# Designing an antibody against a DUF3992 domain-containing protein

The target is a DUF3992 domain-containing protein from Bacillales: MANLGCCSSSSSVNDSVCATVSIVDATTLIPIWENTTNFMINGTILVENNGLTNAWDAGIIINGVVAPVITAAPGESHSITVNNLTSIEVQGSGTGTVNTPVKVSFSLNYNF

The starting antibody Fv, numbered sequentially along its heavy (HC) and light (LC) chains: VH: QVQLQESGPGLVKPSQTLSLTCSFSGFSITEDYGADGWIRQPSGKGLEWLAYIYPNDKTHYNPSLKSRLTISKDTSKNQVSLKITSVTAADTAVYFCARDENYGFRYWGQGTLVTVSS VL: DIQMTQSTSSLSASVGDRVTITCRASQRIDKRLAWYQQKPGKAVKLLIYYADKLQSGVPSRFSGSGSGTDYTLTISSLQQEDFATYFCQQHFGLPPTFGQGTKLEIK

Predicted structure:
């Protein structure tokens, strides 16, 4: 699988962040990022499911909406750009039985 | 200021298709991220979620009604619509449109009563 | 589906009373719990989200608490405008589901 995401240590106004998490079930919500400011932030989110056989699907929950907006099966990567991004969480789904490494990369654009 | 307003037929005959429309003002259903959808309440009963639609057109449906539901949006009118096919008396309810964001249904319409009757 | 149970369907109280309404989920929902107020002929109003966070514009006499499966809505000093039906709703998974409601009536 091609590596579609990266982490950056850039100090620009356009922040780039990544996090690696492990999905262990279909019920635990894993917080990734939350906007605690009053600035409007737009963002692009990439999820990379590095799971193998019997791994969980990886769902991305944006802005506290009850259902994932994108879901990546093992070996897949998916991305979405959203306006007015306030939070990012990961949730497992599907029929997995093994811990699933997932990388979430996102770019944040601040609107002053 | 955010406002949601349902529009519906009032009365629908059994076996026909029920069509509802929700008009949104105060935010954009395509630019402001959240899920927009429908909840119903039969008389004297609880609330039942029906469907969501997202800005990218992803949809989710209540599994108990999935084969009968279609949710859609008209971005030029800032509207979301719901169709329920093959209606019966069990579909008689007040229908609400609502917006899901930040861990709850944050905005609701006033509801529109739909009666399924011969 | 996650079932939400409000054990009390109706509650009588007087203005100034402290009122507590309870809600139980059939599994842990990690504080993904919202409270709503419904009055006849009006739009449903969000009061509390994420179990204990007060929605903007809601009076501070409303508060929420709980974790795991057990959650409460408290009205610290009941006002005349608070007589309504109150619903809890889990915001943890699809389908989102509601309690059957608790009607708060004037004594």
């Amino acid at each position: 699988m091609a590596n579609l995401g990266c982490c950056s240590s850039s100090s620009s106004v356009n922040d780039s962040v990544c996090a690696t998490v492990s999905i262990v079930d279909a019920t635990t919500l894993i917080p990734i990022w939350e906007n605690t400011t009053n600035f409007m932030i737009n963002g692009t989110i990439l999820v990379e499911n590095n799971g193998l056989t019997n791994a969980w699907d990886a769902g991305i929950i944006i802005n506290g909406v009850v259902a994932p907006v994108i879901t990546a099966a093992p070996g897949e990567s998916h991305s979405i750009t959203v306006n007015n991004l306030t939070s990012i969480e990961v949730q497992g789904s599907g029929t997995g039985t093994v811990n699933t490494p997932v990388k979430v990369s996102f770019s944040l654009n601040y609107n002053f | 200021q955010v406002q949601l307003q349902e529009s519906g037929p009032g009365l629908v005959k059994p076996s026909q298709t029920l069509s509802l429309t929700c008009s949104f003002s105060g935010f954009s259903i395509t630019e402001d991220y959240g899920a927009d959808g429908w909840i119903r309440q039969p008389s004297g009963k609880g609330l039942e979620w029906l469907a969501y639609i997202y800005p990218n057109d992803k949809t989710h449906y209540n599994p108990s009604l999935k084969s009968r539901l279609t949710i859609s949006k008209d971005t030029s009118k800032n509207q979301v619509s719901l169709k329920i096919t093959s209606v019966t008396a069990a579909d008689t309810a007040v229908y609400f449109c609502a917006r899901d964001e930040n861990y709850g249904f944050r905005y609701w319409g006033q509801g529109t009563l739909v009666t399924v009757s011969s | 589906d996650i079932q939400m149970t409000q054990s009390t369907s109706s509650l009588s109280a007087s203005v100034g009373d402290r009122v507590t309404i309870t809600c139980r989920a059939s599994q842990r929902i990690d504080k993904r719990l919202a409270w709503y107020q419904q009055k006849p002929g009006k739009a449903v109003k969000l009061l509390i989200y994420y179990a204990d966070k007060l929605q903007s514009g809601v009076p501070s006499r409303f508060s929420g608490s709980g974790s795991g499966t057990d959650y409460t809505l408290t009205i610290s000093s009941l006002q005349q405008e608070d007589f309504a039906t109150y619903f809890c709703q889990q915001h943890f998974g699809l389908p989102p589901t509601f309690g059957q409601g608790t009607k708060l009536e004037i004594k």

Every structure and outcome here is a model's prediction, untested by experiment.

## Loops facing target I62–V69 and E89

Problem: With HC K58Y and HC D100L, does the antibody still hold the target as well as before?

Solution: No, its predicted hold is far weaker. In the starting design, K58 hydrogen-bonds to the backbone of target P68, and D100 to that of target V66. The variant cannot be placed reliably, and either swap could be responsible. The start remains the current lead.

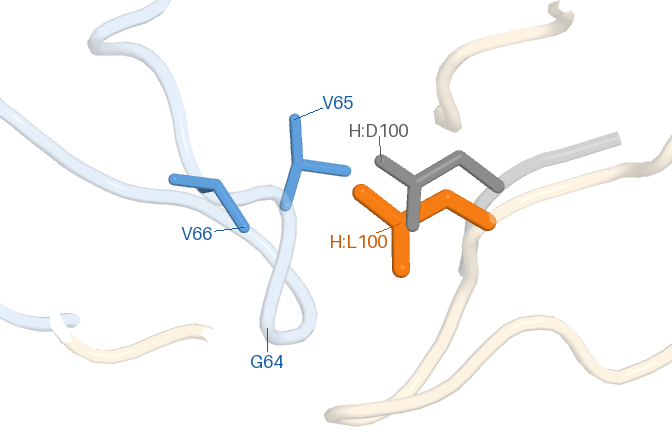
HC D100L by target G64–V66, with the old side chain gray, the new orange and target residues blue. In every panel, a dashed line is a polar contact in that particular model; the description keeps to bonds found in a majority of the models.

Problem: Would you expect HC Y33L with LC R32N to loosen the hold?

Solution: Yes, the modelled hold loosens greatly. Y33 covers target I62, N63, V69 and V82, while R32 forms a salt bridge with target E89. Asparagine cannot supply that charge, but without a trustworthy variant structure the cause stays open.

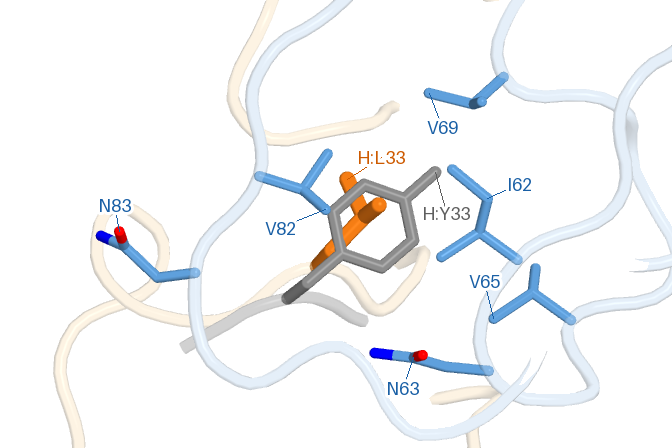
HC Y33L near target I62, N63, V69 and V82.

Problem: What's HC Y54N likely to do to binding?

Solution: Likely almost nothing. Tyrosine rests against target V65 and V69 and hydrogen-bonds to the A67 backbone; asparagine makes no lasting contact. The contacts don't explain this tolerance, and the swap is not kept.

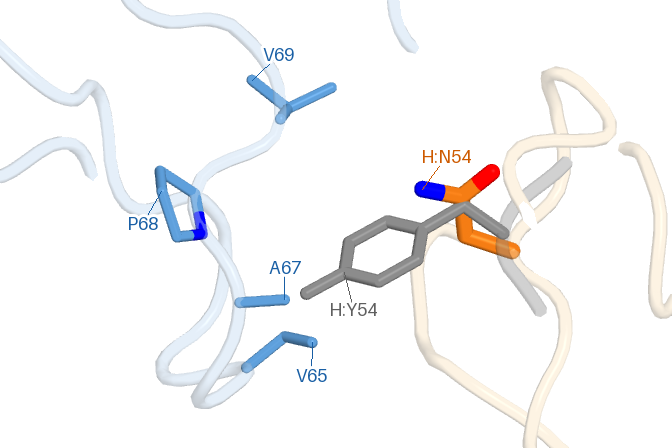
HC Y54N near target V65, A67 and V69.

Problem: Would HC E101F with LC H91Y count as affinity-maturing?

Solution: No, predicted affinity erodes badly. E101 only grazes the target, but H91 bonds to the target G64 backbone and touches V65 and V66. No dependable complex emerges; perhaps the larger rings crowd this loop.

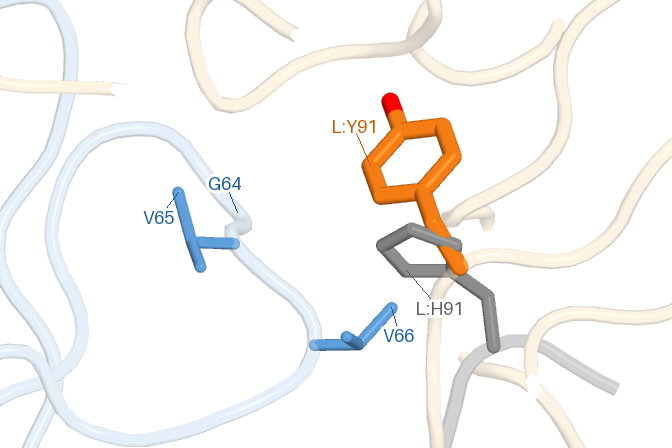
LC H91Y beside target G64–V66.

Problem: In which direction do HC Y33M and LC R32H push binding?

Solution: Downward, the model says. Methionine keeps target V69 and V82 but loses I62 and N63. Histidine keeps target L29 but loses the E89 salt bridge. These losses apparently outweigh new CDR-H2 contacts.

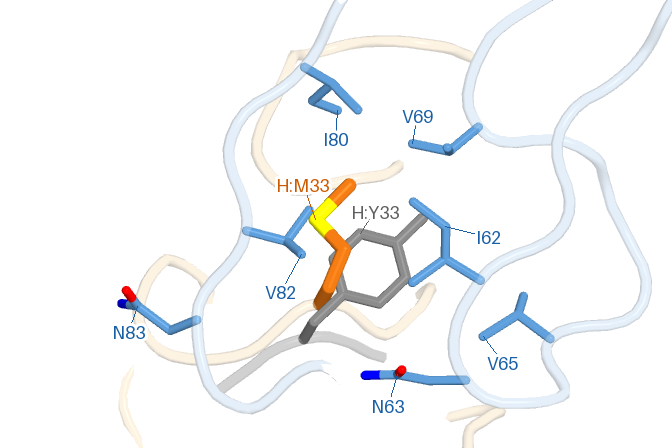
HC Y33M near target I62, V69 and V82.

Problem: Does the variant with HC N56H and HC E101D hold on as well as the current lead?

Solution: No, far less well in the prediction. N56 only brushes target V69 and I80, and E101 target N63 and V65. Such faint contacts don't explain the drop, and the variant's placement is uncertain.

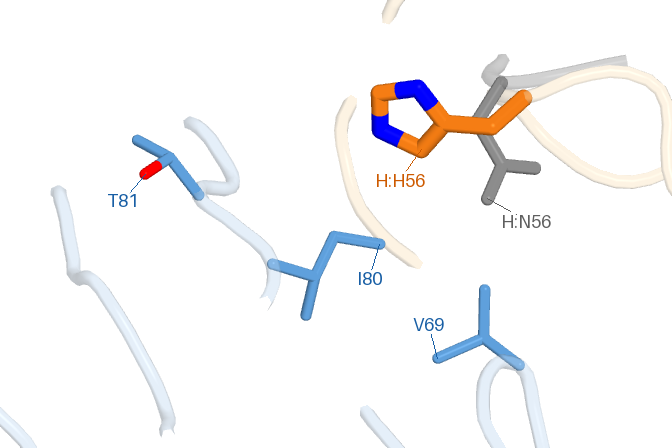
HC N56H, overlaid on the earlier design's pose, near target V69 and I80.

Problem: Would you expect HC D100T to loosen the hold?

Solution: Yes, the computed hold loosens sharply. Aspartate lies against target V65 and bonds to the V66 backbone; threonine yields no reliable complex. Like the leucine tried earlier, it lacks a carboxylate, which may be what this site needs.

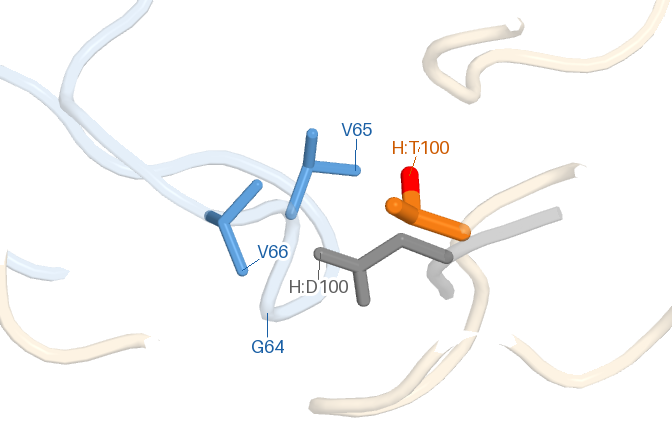
HC D100T beside target G64–V66.

## CDR-L3 and CDR-H2

Problem: What are LC H91R and LC F92L likely to do to binding?

Solution: Likely enhance it. Arginine keeps the bond to the target G64 backbone and contact with V66, though not V65. Leucine keeps target L29. LC P96 now meets target V66, while HC Y52 and HC D100 let go of it. The contacts give no clear reason for the gain, and both swaps enter the current lead together.

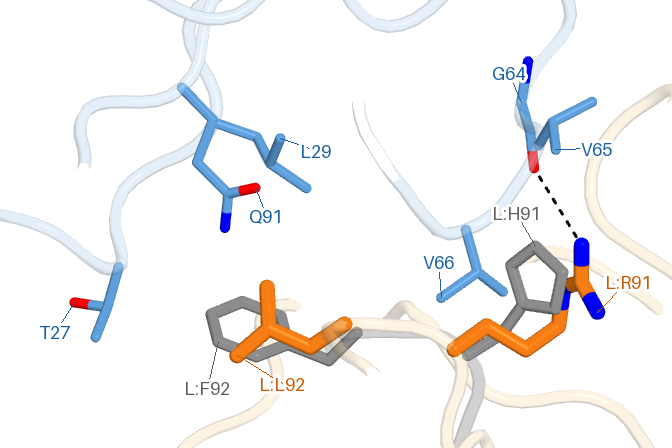
LC H91R and LC F92L near target L29 and G64–V66.

Problem: Would HC H60Y be considered affinity-maturing?

Solution: Yes, predicted affinity matures. Histidine touches only target A67; tyrosine also lies against P68 and hydrogen-bonds to its backbone, a bond HC K58 gives up. The longer reach and hydroxyl plausibly suit proline's ring and carbonyl. This step carries forward.

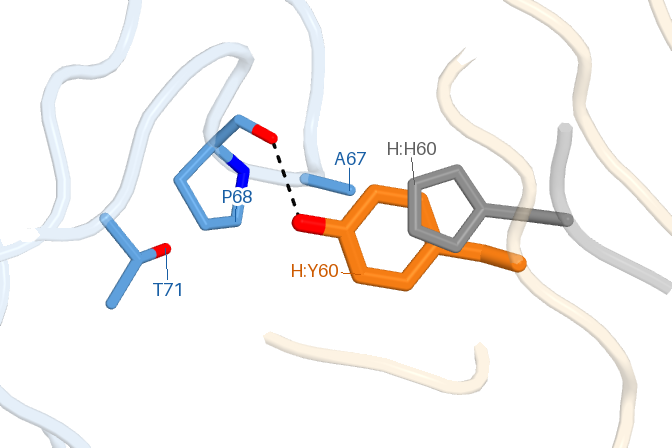
HC H60Y beside target A67 and P68.

Problem: In which direction do HC Y60F and LC L92Y push binding?

Solution: Steeply downward, as modelled. Phenylalanine keeps the packing but lacks the hydroxyl that bonds to target P68. Y92 adds a bond to the target T27 backbone. The missing hydroxyl is a suspect, though so is the added bulk at LC 92.

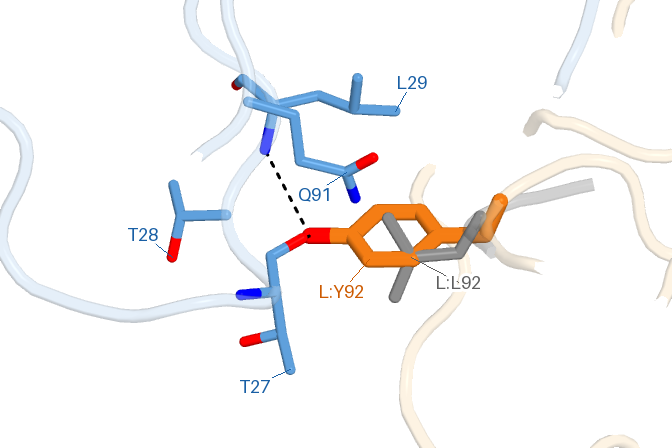
LC L92Y near target T27, L29 and Q91.

Problem: Does the HC K58E variant hold on as well as before?

Solution: No, its expected hold is much weaker. Lysine lies along target V69 and now hydrogen-bonds to T71. Glutamate keeps neither contact, and HC Y60 stops packing against target P68. A shorter, negative side chain seems poorly suited here.

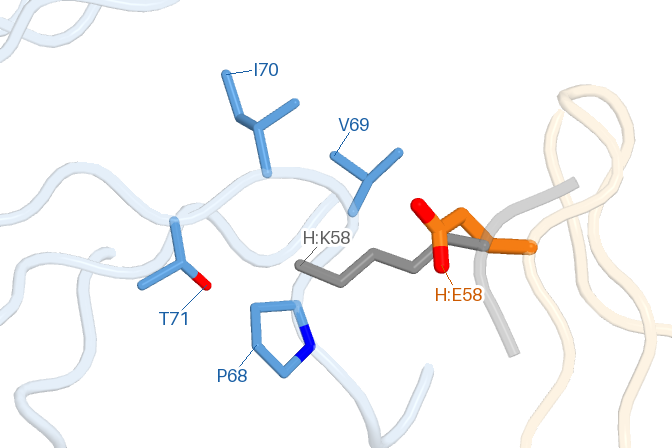
HC K58E beside target P68–T71.

## Around target N63–P68 and V82

Problem: Would you expect HC Y33S with HC N102V to loosen the hold?

Solution: No, the predicted hold is about unchanged. Packing against target V69, I80 and V82 goes, as does a bond to T86, but both positions keep backbone bonds to target N63. HC D32 may compensate by engaging target V82 and N83. Neither swap is kept.

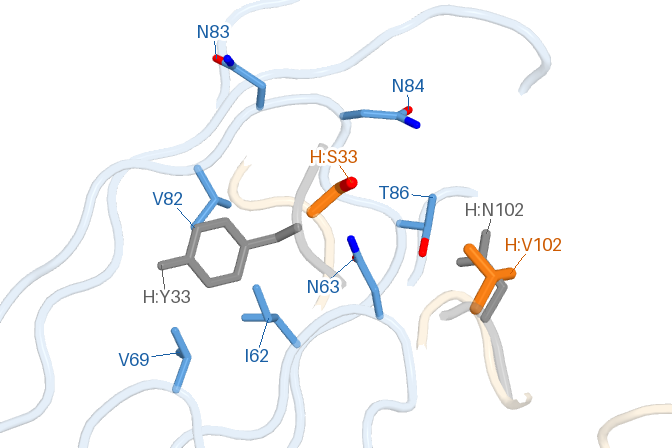
HC Y33S and HC N102V near target N63, V82 and T86.

Problem: What are HC D36V and LC R91N likely to do to binding?

Solution: Likely diminish it greatly. Asparagine still touches target V66 but loses the G64 backbone bond, perhaps for lack of reach. HC 36 makes no stable target contact either way, though that swap could act indirectly.

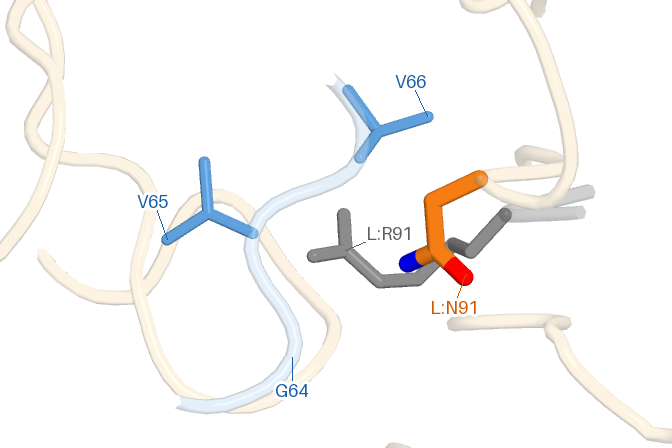
LC R91N beside target G64–V66.

Problem: Would HC Y60M with LC L94G be an affinity-maturing step?

Solution: No, computed affinity erodes severely. Methionine keeps target A67 but loses P68, and glycine gives up leucine's contacts with target V66 and A67. Together they probably leave this nonpolar stretch poorly covered.

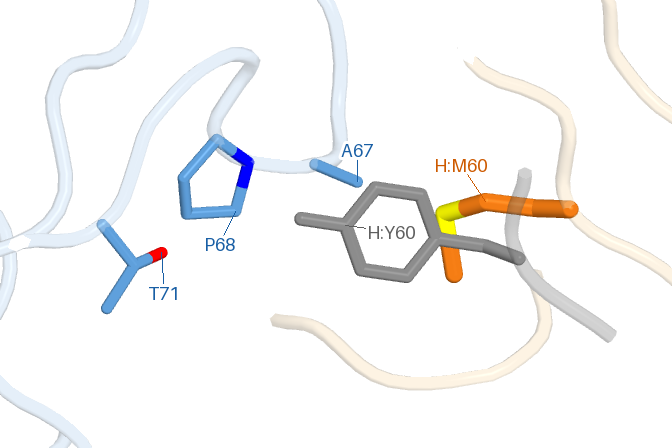
HC Y60M beside target A67 and P68.

Problem: In which direction does HC Y33I push binding?

Solution: Nowhere much; predicted binding stays put. Isoleucine keeps target V69 and V82, trading I80 and a backbone bond to N63 for packing against I62 and N63. A ring appears unnecessary here, but the current lead stands.

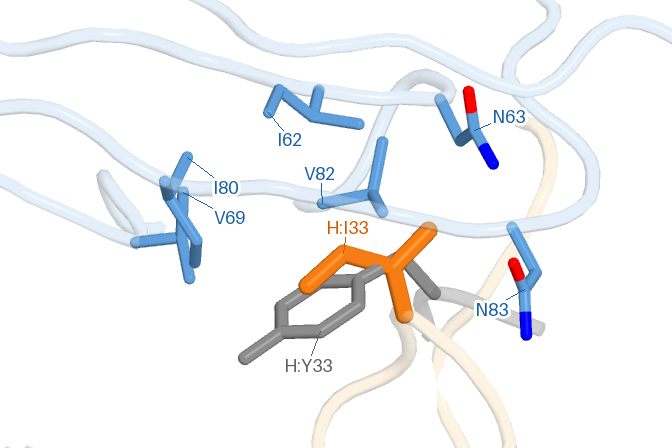
HC Y33I near target I62, N63, V69 and V82.

Problem: With HC A35G and LC P96E, does the antibody hold on as well?

Solution: No, less well in the model. HC 35 only skims target V65 before and after. Glutamate still contacts target V66, but sets a charge beside a nonpolar side chain, which may be costly. Both swaps could also make their loops more flexible.

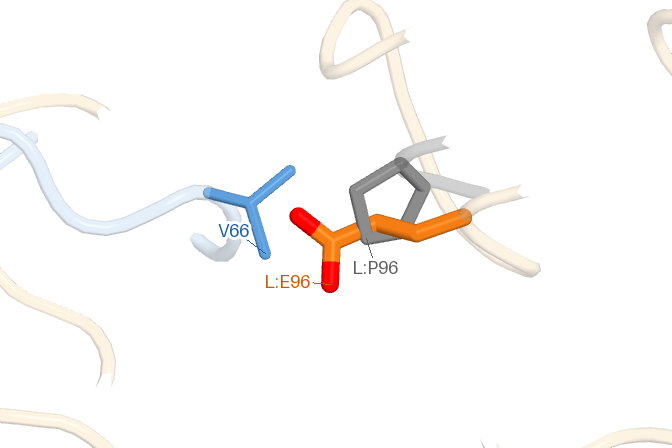
LC P96E beside target V66.

Problem: Would you expect HC Y54F with LC L94I to loosen the hold?

Solution: No, the predicted hold tightens. Phenylalanine loses target P68 and the A67 backbone bond but still covers V65, A67 and V69. Isoleucine keeps target V66 and A67, and HC D100 regains its bond to the target V66 backbone. The pair may fit this nonpolar loop better, though neither swap is tested alone. Both are kept.

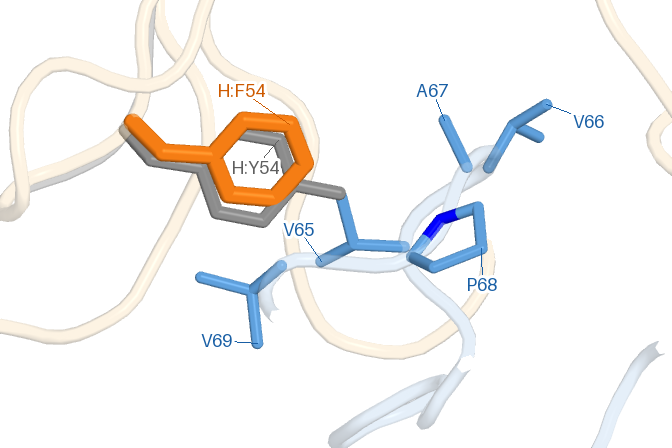
HC Y54F beside target V65–V69.

## The whole interface

The best design carries HC Y54F, HC H60Y, LC H91R, LC F92L and LC L94I, and is predicted to bind far better than the start: VH: QVQLQESGPGLVKPSQTLSLTCSFSGFSITEDYGADGWIRQPSGKGLEWLAYIFPNDKTYYNPSLKSRLTISKDTSKNQVSLKITSVTAADTAVYFCARDENYGFRYWGQGTLVTVSS VL: DIQMTQSTSSLSASVGDRVTITCRASQRIDKRLAWYQQKPGKAVKLLIYYADKLQSGVPSRFSGSGSGTDYTLTISSLQQEDFATYFCQQRLGIPPTFGQGTKLEIK

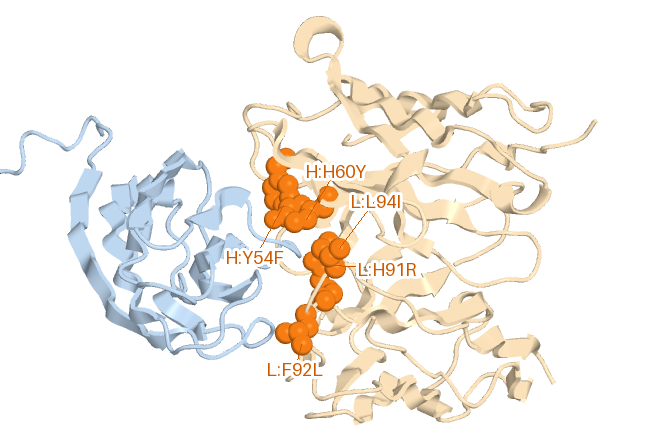
The final complex, target pale blue and binder pale orange, with side chains changed from the start as orange spheres.

What does this target want? The predictions favor surrounding its G64–V69 loop with nonpolar side chains while hydrogen-bonding to its backbone. HC F54, LC I94 and LC P96 provide the cover. LC R91, HC D100 and HC Y60 reach the backbone at target G64, V66 and P68, respectively. At the flanks, the favored design has long, positive side chains, HC K58 at target T71 and LC R32 at target E89, with LC L92 against target L29.

HC 33 and HC 54 look more forgiving, accepting isoleucine and asparagine, respectively, with little predicted change. The clearest choices to avoid are threonine at HC 100 and glutamate at HC 58. Paired swaps also caution, less decisively, against removing the HC 60 hydroxyl or the LC 32 charge, and against tyrosine or asparagine at LC 91, glycine at LC 94 and glutamate at LC 96.